Side-chain swaps in a nanobody against a winged helix regulator

A tryptophan on a helix, with a lysine one turn away, is the landmark of this site. The target is a winged helix family transcriptional regulator from an unclassified Nocardioides, possibly just one domain of it, and the binder is a nanobody.

Target sequence: MIEVQEIRLDPDARRTWRGDDEVVLSRKEFDLVHCLMVHAGDIVSRDDLMREVWHTTFWTSSKTIDVHLGWVRRKLGDDSRHPHLITTVRGQGLRFETQDHRVPG

Starting nanobody: QVQLVETGGGLVQPGGSLKLSCAASGSSISFDDVGWYRQAPGKQRELVATMDDDGETFSEDSVKGRFTISRDNAKNTVYLQMNSLKPEDTAVYYCNADFDGDRYYDYWGQGTQVTVSS

Every structure and outcome here is a computer prediction, with nothing measured at the bench. Numbering runs sequentially along each chain rather than following an antibody scheme, and swaps are always in the binder. Each mutant is built on and compared with the reference, the best design up to that point.

1. Asp98, in CDR3, lies against target Arg27 and forms a salt bridge with target Lys28. Is Asp98Glu predicted to be tolerated without loss of affinity? Result: No, a large loss is predicted. The mutant cannot be placed reliably on the target. Since the charge is unchanged, the extra methylene probably spoils the fit of the carboxylate.

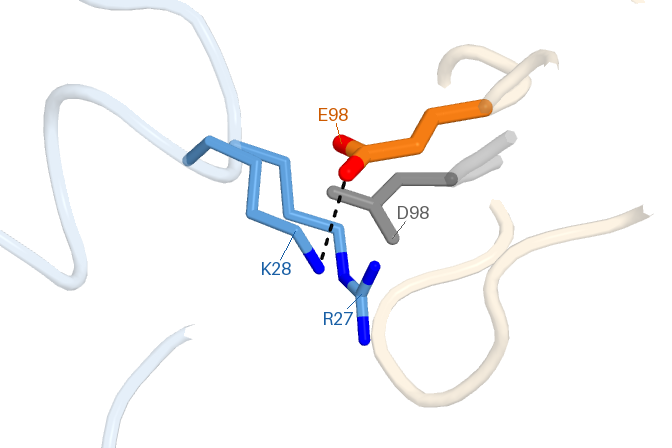
Asp98Glu beside Arg27 and Lys28, with the old side chain gray, the new one orange and target residues blue. Only one of the repeated predictions is pictured each time, with dashes for its possible hydrogen bonds; a bond that most other predictions lack is treated as absent in the text.

2. Phe99, in CDR3, only grazes target Arg27. Is Phe99Asp expected to enhance or reduce affinity? Result: It is expected to reduce it. Asp99 gains a backbone hydrogen bond to Arg27, so the contacts do not explain the loss. The ring may help support the loop.

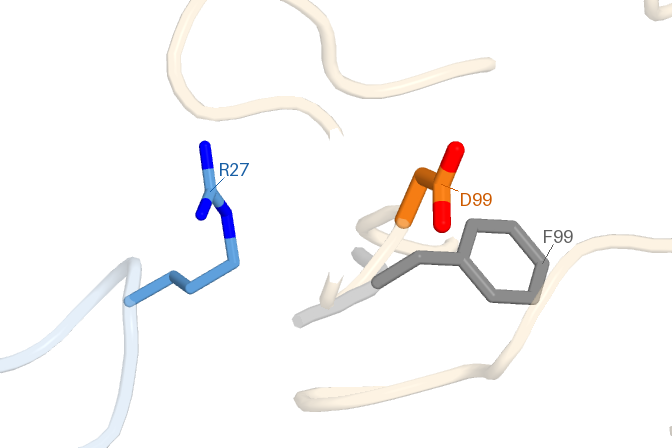
Phe99Asp with target Arg27.

3. Phe58, in CDR2, rests on target Lys63 and Val67. Does Phe58Val bind at least as well as the reference in the prediction? Result: No, it falls short, and its docking is uncertain. Valine is hydrophobic but probably too small to cover Val67 and the hydrocarbon stem of Lys63.

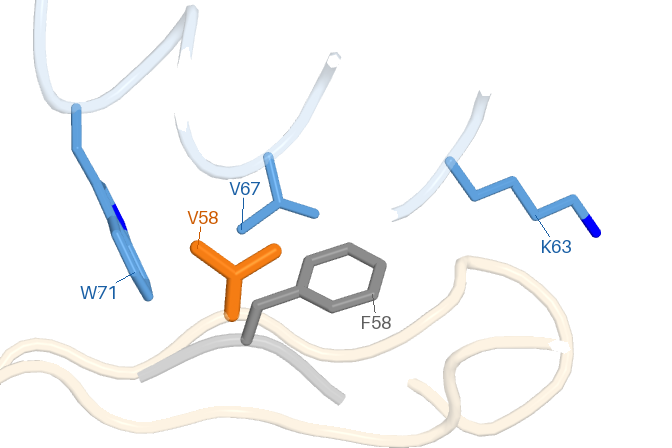
Phe58Val with target Lys63, Val67 and Trp71.

4. In CDR1, Asp33 hydrogen-bonds to target Ser26 and His68 and sits by Lys28 and Glu29. In CDR2, Thr50 meets target Trp71, while Asp53 touches Ser26, lies near Glu29 and pairs with Lys75. In CDR3, Asp106 pairs with target Lys28 and touches His55. Should Asp33Ser + Thr50Tyr + Asp53Pro + Asp106Thr bind worse than the reference? Result: Yes, worse binding is predicted. Tyr50 adds a hydrogen bond to His68, but Ser33 hardly reaches the target, Pro53 keeps only Ser26, and Thr106 holds Lys28 by a neutral hydrogen bond. Removing several acids from a basic site may be costly, though no swap can be singled out.

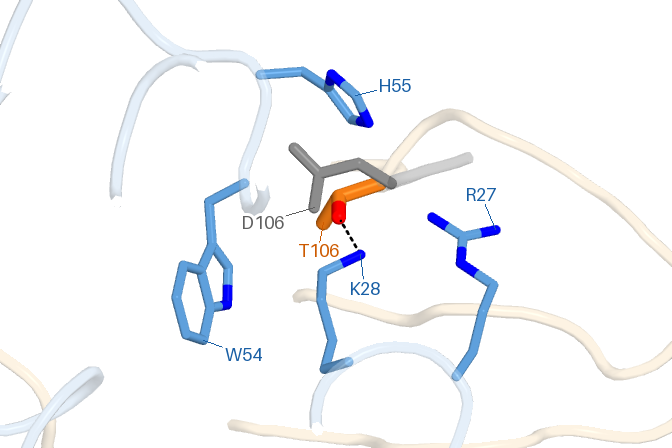
Asp106Thr with target Arg27, Lys28, Trp54 and His55.

5. Binder Asp53 pairs with target Lys75, binder Phe58 covers target Lys63 and Val67, and binder Asp98 and Asp106 share target Lys28. What is the expected outcome of Asp53Tyr + Phe58Ser + Asp98Ser + Asp106Glu? Result: Probably diminished binding. No dependable binding mode emerges. Positions 58 and 98 have each proved sensitive alone, which makes them plausible but unproven causes.

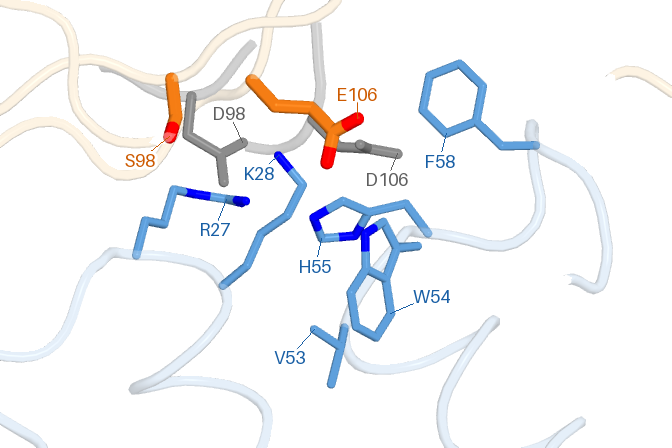
Asp106Glu and Asp98Ser near target Arg27, Lys28, Trp54 and His55.

6. Asp32, in CDR1, nestles against target Ser26 and Arg27 and hydrogen-bonds to the Arg27 backbone. Does Asp32Tyr preserve predicted affinity? Result: No, it drops sharply, and the position of the binder becomes uncertain. A bulky ring probably cannot replace a short carboxylate tucked against the main chain.

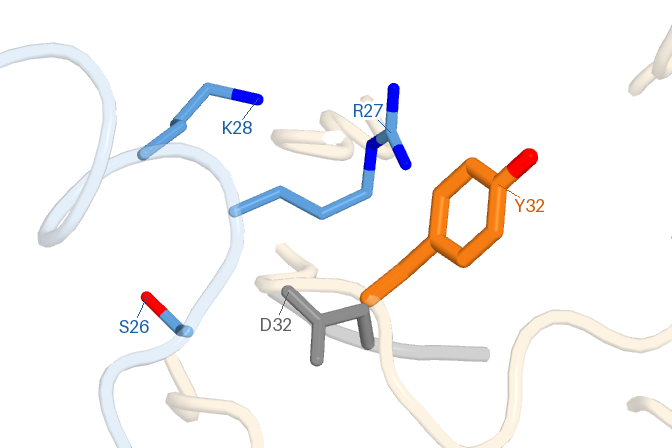
Asp32Tyr, laid onto the earlier design's pose, with target Ser26, Arg27 and Lys28.

7. The ring of binder Phe58 lies across target Lys63 and Val67. Is Phe58Gln expected to raise or lower affinity? Result: It is expected to lower it, again without a reliable placement. Glutamine is longer than valine but polar and flexible, so the two mutants together suggest that this patch prefers a broad, nonpolar face.

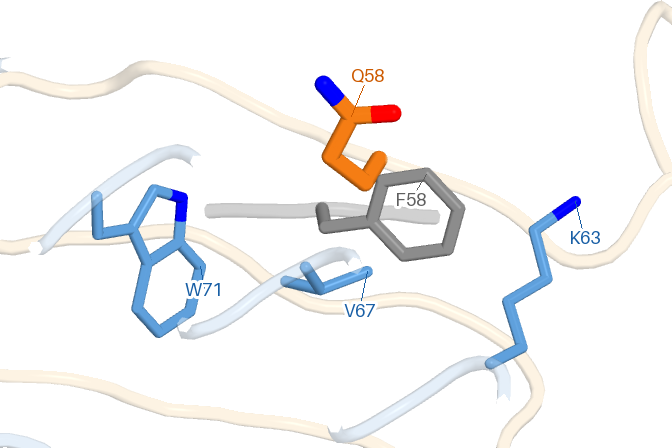
Phe58Gln with target Lys63, Val67 and Trp71.

8. Asp52, in CDR2, touches target Trp71 and forms a salt bridge with Lys75, close to the target's acidic Glu29. Is Asp52Asn predicted to at least match the reference? Result: Yes, it surpasses it and becomes the new reference. Asn52 stays against Trp71 and hydrogen-bonds to Glu29. Turning repulsion into a hydrogen bond apparently outweighs losing its Lys75 salt bridge and the one between binder Glu60 and target Lys63.

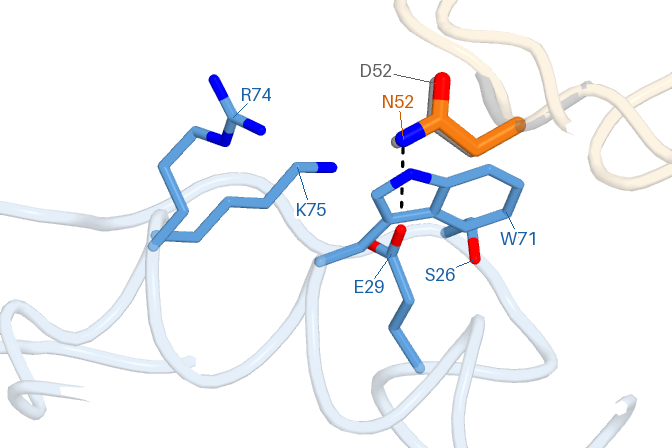
Asp52Asn with target Glu29, Trp71 and Lys75.

9. Asp106, in CDR3, pairs with target Lys28 and touches His55. Should Asp106Trp bind worse than the reference? Result: Yes, it is predicted to be worse. Trp106 meets His55 but gives up Lys28, and binder Gln39 replaces Trp108 against target Trp59. The indole may be too large, nudging the neighboring framework out of place.

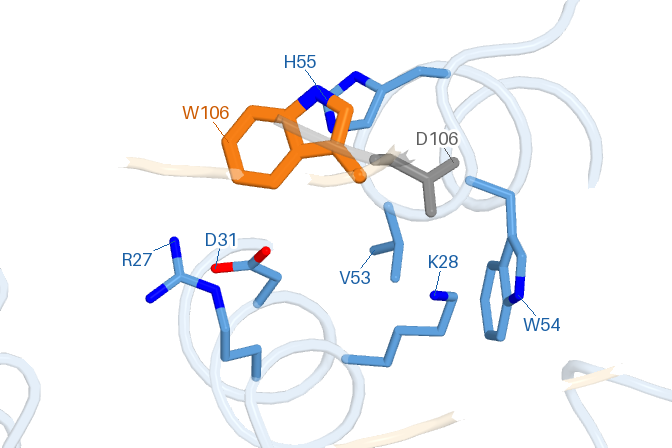
Asp106Trp with target Lys28, Trp54 and His55.

10. Binder Asp32 touches target Ser26 and bonds to the backbone of Arg27. What is the expected outcome of Asp32Glu? Result: Probably weaker binding. Glu32 gains a salt bridge with Arg27 but loses Ser26 and the backbone bond, while binder Leu47 and Thr50 come away from target Thr64 and Trp71. Close fit seems to matter more here than an added charge pair.

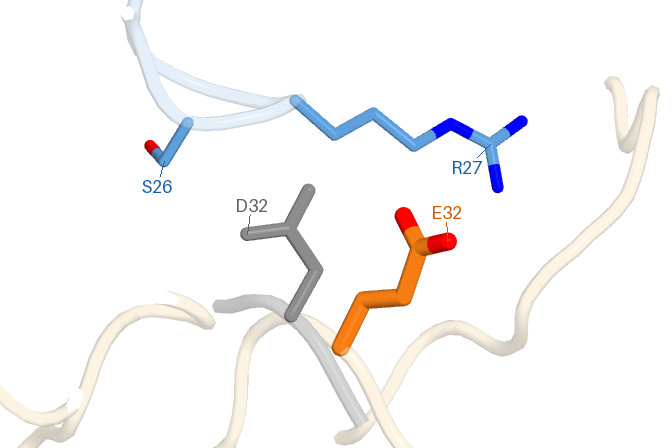
Asp32Glu with target Ser26 and Arg27.

11. Binder Asp32 grips the target's Arg27 backbone, Thr57 in CDR2 skims target Trp71, and Gly101 and Tyr105 in CDR3 brush Arg27. Is Asp32Asn + Thr57Ala + Gly101Ala + Tyr105Phe tolerated in the prediction? Result: No, much affinity is predicted to be lost. The binder shifts, Asn32 retains only a faint contact with Arg27, and the other new side chains touch little or nothing. The lost backbone bond fits the other position 32 mutants, but its share is unknown.

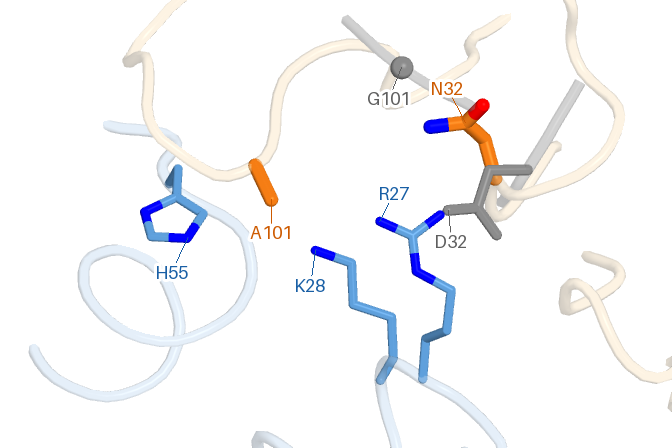
Asp32Asn and Gly101Ala, with the old binder laid onto the new pose, near target Arg27, Lys28 and His55.

12. In CDR2, Met51 skims target Trp71 and Phe58 covers target Lys63 and Val67. In CDR3, Asn96 now lightly touches target Lys28 and Trp54, and Phe99 grazes Arg27. Is Met51Asp + Phe58Met + Asn96Asp + Phe99Gly expected to enhance or reduce affinity? Result: It is expected to reduce it greatly. Asp96 gains a salt bridge with Lys28, but Met58 keeps only Val67, and binder Asp32 and Asp53 loosen from Arg27 and Ser26. The swaps at 51 and 99 could also unsettle the loops, so the cause remains open.

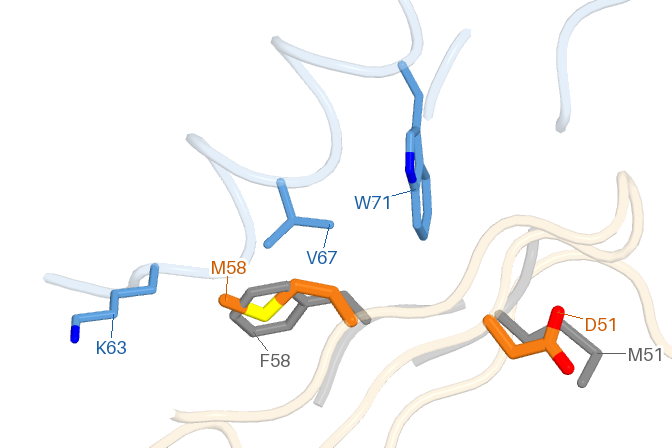
Phe58Met and Met51Asp near target Lys63, Val67 and Trp71.

13. Binder Asn52 hydrogen-bonds to target Glu29 and leans on Trp71. Is Asn52Ile predicted to be at least as good as the reference? Result: No, it falls far short and finds no convincing placement. Isoleucine might seem suited to a tryptophan, but its branched, nonpolar side chain probably fits badly beside the charged Glu29 and Lys75.

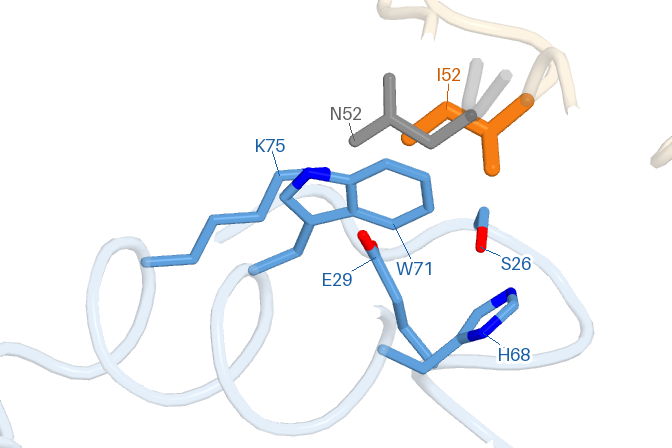
Asn52Ile with target Glu29, Trp71 and Lys75.

14. Tyr104, in CDR3, makes only glancing contact with target Arg27. Should Tyr104Gln bind worse than the reference? Result: No, it is predicted to bind about the same, and the reference stays. Gln104 is just as peripheral, and binder Tyr105 settles against target His55. The ring at 104 seems to contribute little.

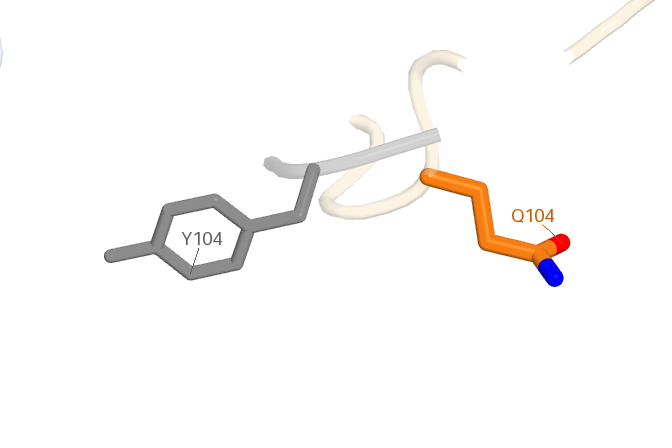
Tyr104Gln, with the old binder laid onto the new pose and no target residue close enough to draw.

15. Binder Thr57 and Gly101 brush target Trp71 and Arg27 respectively, Phe58 covers target Lys63 and Val67, and Asp106 engages target Lys28 and His55. What is the expected outcome of Thr57Ser + Phe58Leu + Gly101Ala + Asp106Thr? Result: Probably much weaker binding. Thr106 hydrogen-bonds to Lys28 and makes a backbone hydrogen bond with His55, yet Leu58 loses Lys63, Ala101 has no stable contact, and binder Asp32 leaves target Ser26. Losing the ring at 58 is one plausible cause among several.

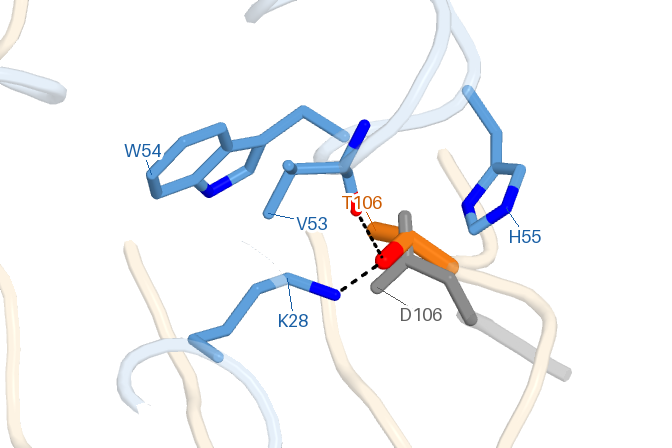
Asp106Thr with target Lys28, Val53, Trp54 and His55.

16. Binder Asp106 lies against target His55 and forms a salt bridge with Lys28. Is Asp106Pro predicted to be tolerated without loss of affinity? Result: Yes, predicted affinity even improves, and this mutant becomes the reference. Pro106 fits against both Lys28 and His55, and binder Tyr105 joins it at His55, although Leu47 leaves target Thr64. The salt bridge appears dispensable, perhaps because binder Asp98 also serves Lys28. Unlike tryptophan, proline is compact, and it may stiffen CDR3.

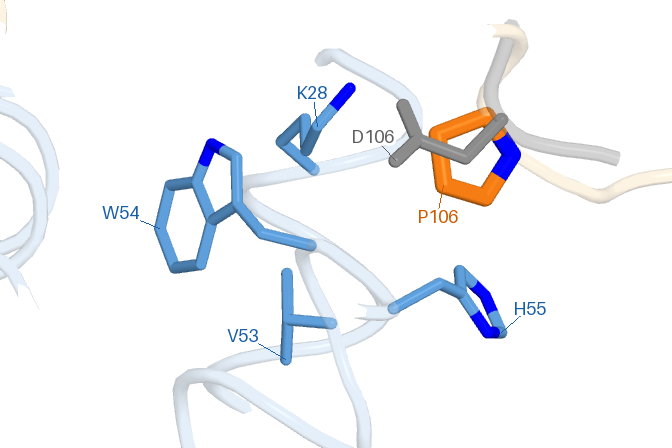
Asp106Pro with target Lys28, Val53, Trp54 and His55.

17. Binder Asp53 touches target Ser26 and pairs with Lys75 near Glu29. Binder Thr57 skims target Trp71, Phe58 covers target Lys63 and Val67, and Tyr104 grazes target Arg27. Is Asp53Asn + Thr57His + Phe58Tyr + Tyr104Leu expected to enhance or reduce affinity? Result: It is expected to enhance it, and all four swaps carry forward. Asn53 hydrogen-bonds to Lys75 with no charge to repel Glu29, Tyr58 preserves the ring's contacts, and binder Leu47 regains target Thr64. His57 and Leu104 remain peripheral. Relief of repulsion would echo Asp52Asn, but no swap can be credited separately.

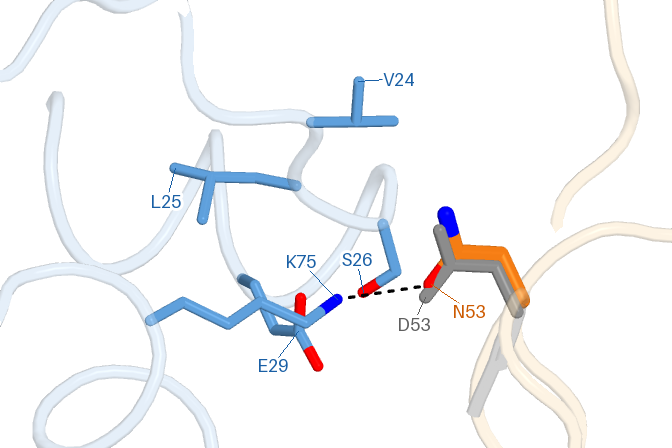
Asp53Asn with target Ser26, Glu29 and Lys75.

18. Met51, in CDR2, has only a faint contact with target Trp71. Is Met51Ile predicted to at least match the reference? Result: No, it falls far short. Ile51 touches Trp71 just as faintly, so the contacts offer no explanation. A branched side chain may alter the packing that supports CDR2.

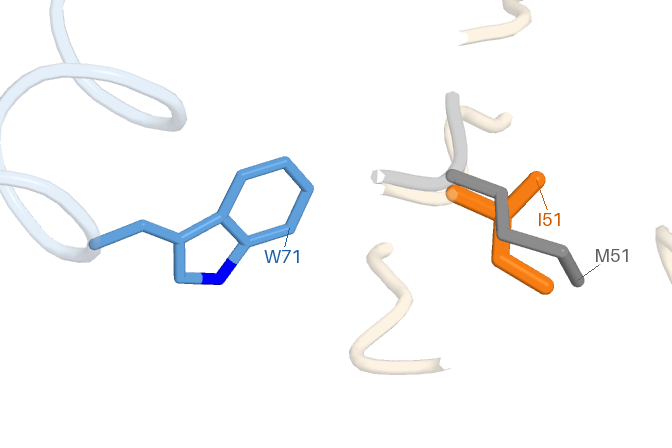
Met51Ile with target Trp71.

The best design overall is mutant 17, carrying Asp52Asn + Asp53Asn + Thr57His + Phe58Tyr + Tyr104Leu + Asp106Pro. It is predicted to bind far better than the starting nanobody, with a confidently modelled interface.

Final nanobody: QVQLVETGGGLVQPGGSLKLSCAASGSSISFDDVGWYRQAPGKQRELVATMNNDGEHYSEDSVKGRFTISRDNAKNTVYLQMNSLKPEDTAVYYCNADFDGDRLYPYWGQGTQVTVSS

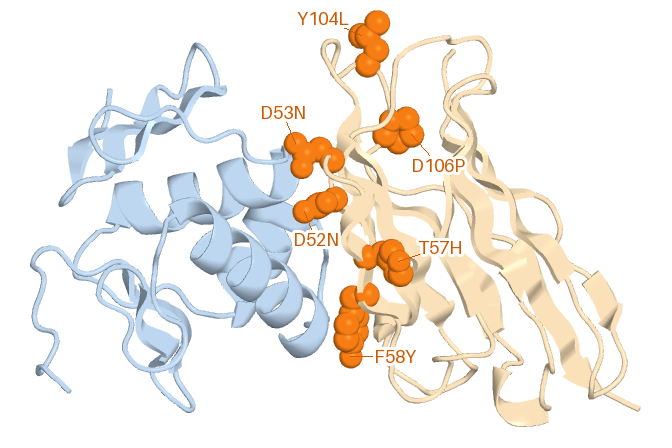
The whole final complex, with the target pale blue, the binder pale orange and side chains that differ from the start as orange spheres.

Around target Ser26, Arg27 and Lys28, the predictions favor short acids: binder Asp32 for the Arg27 backbone and Asp98 for Lys28. Even glutamate is a poor substitute at either position. Binder Asp33 and Asn96 add hydrogen bonds to target His68 and Lys28, and position 106 does better with compact proline than with aspartate or tryptophan.

Beside target Glu29, the predictions favor a neutral amide at binder position 52, and possibly at 53. Binder Asp54 and Glu56 still supply acids for target Lys75 and Arg74, while Thr50, Asn52 and Glu56 meet target Trp71. Target Lys63 and Val67 are best served by an aromatic ring at 58, either phenylalanine or tyrosine. Framework Tyr37, Gln44, Arg45, Leu47 and Trp108, never swapped here, cover the region of target Trp54, Trp59 and Thr64.

The predictions argue against extra length at 32 or 98, a charge or a branched hydrophobe at 52, and loss of the ring at 58. Position 104 appears tolerant, but light contact does not guarantee freedom: the modelled complex fares best with Met51 and Phe99 left in place.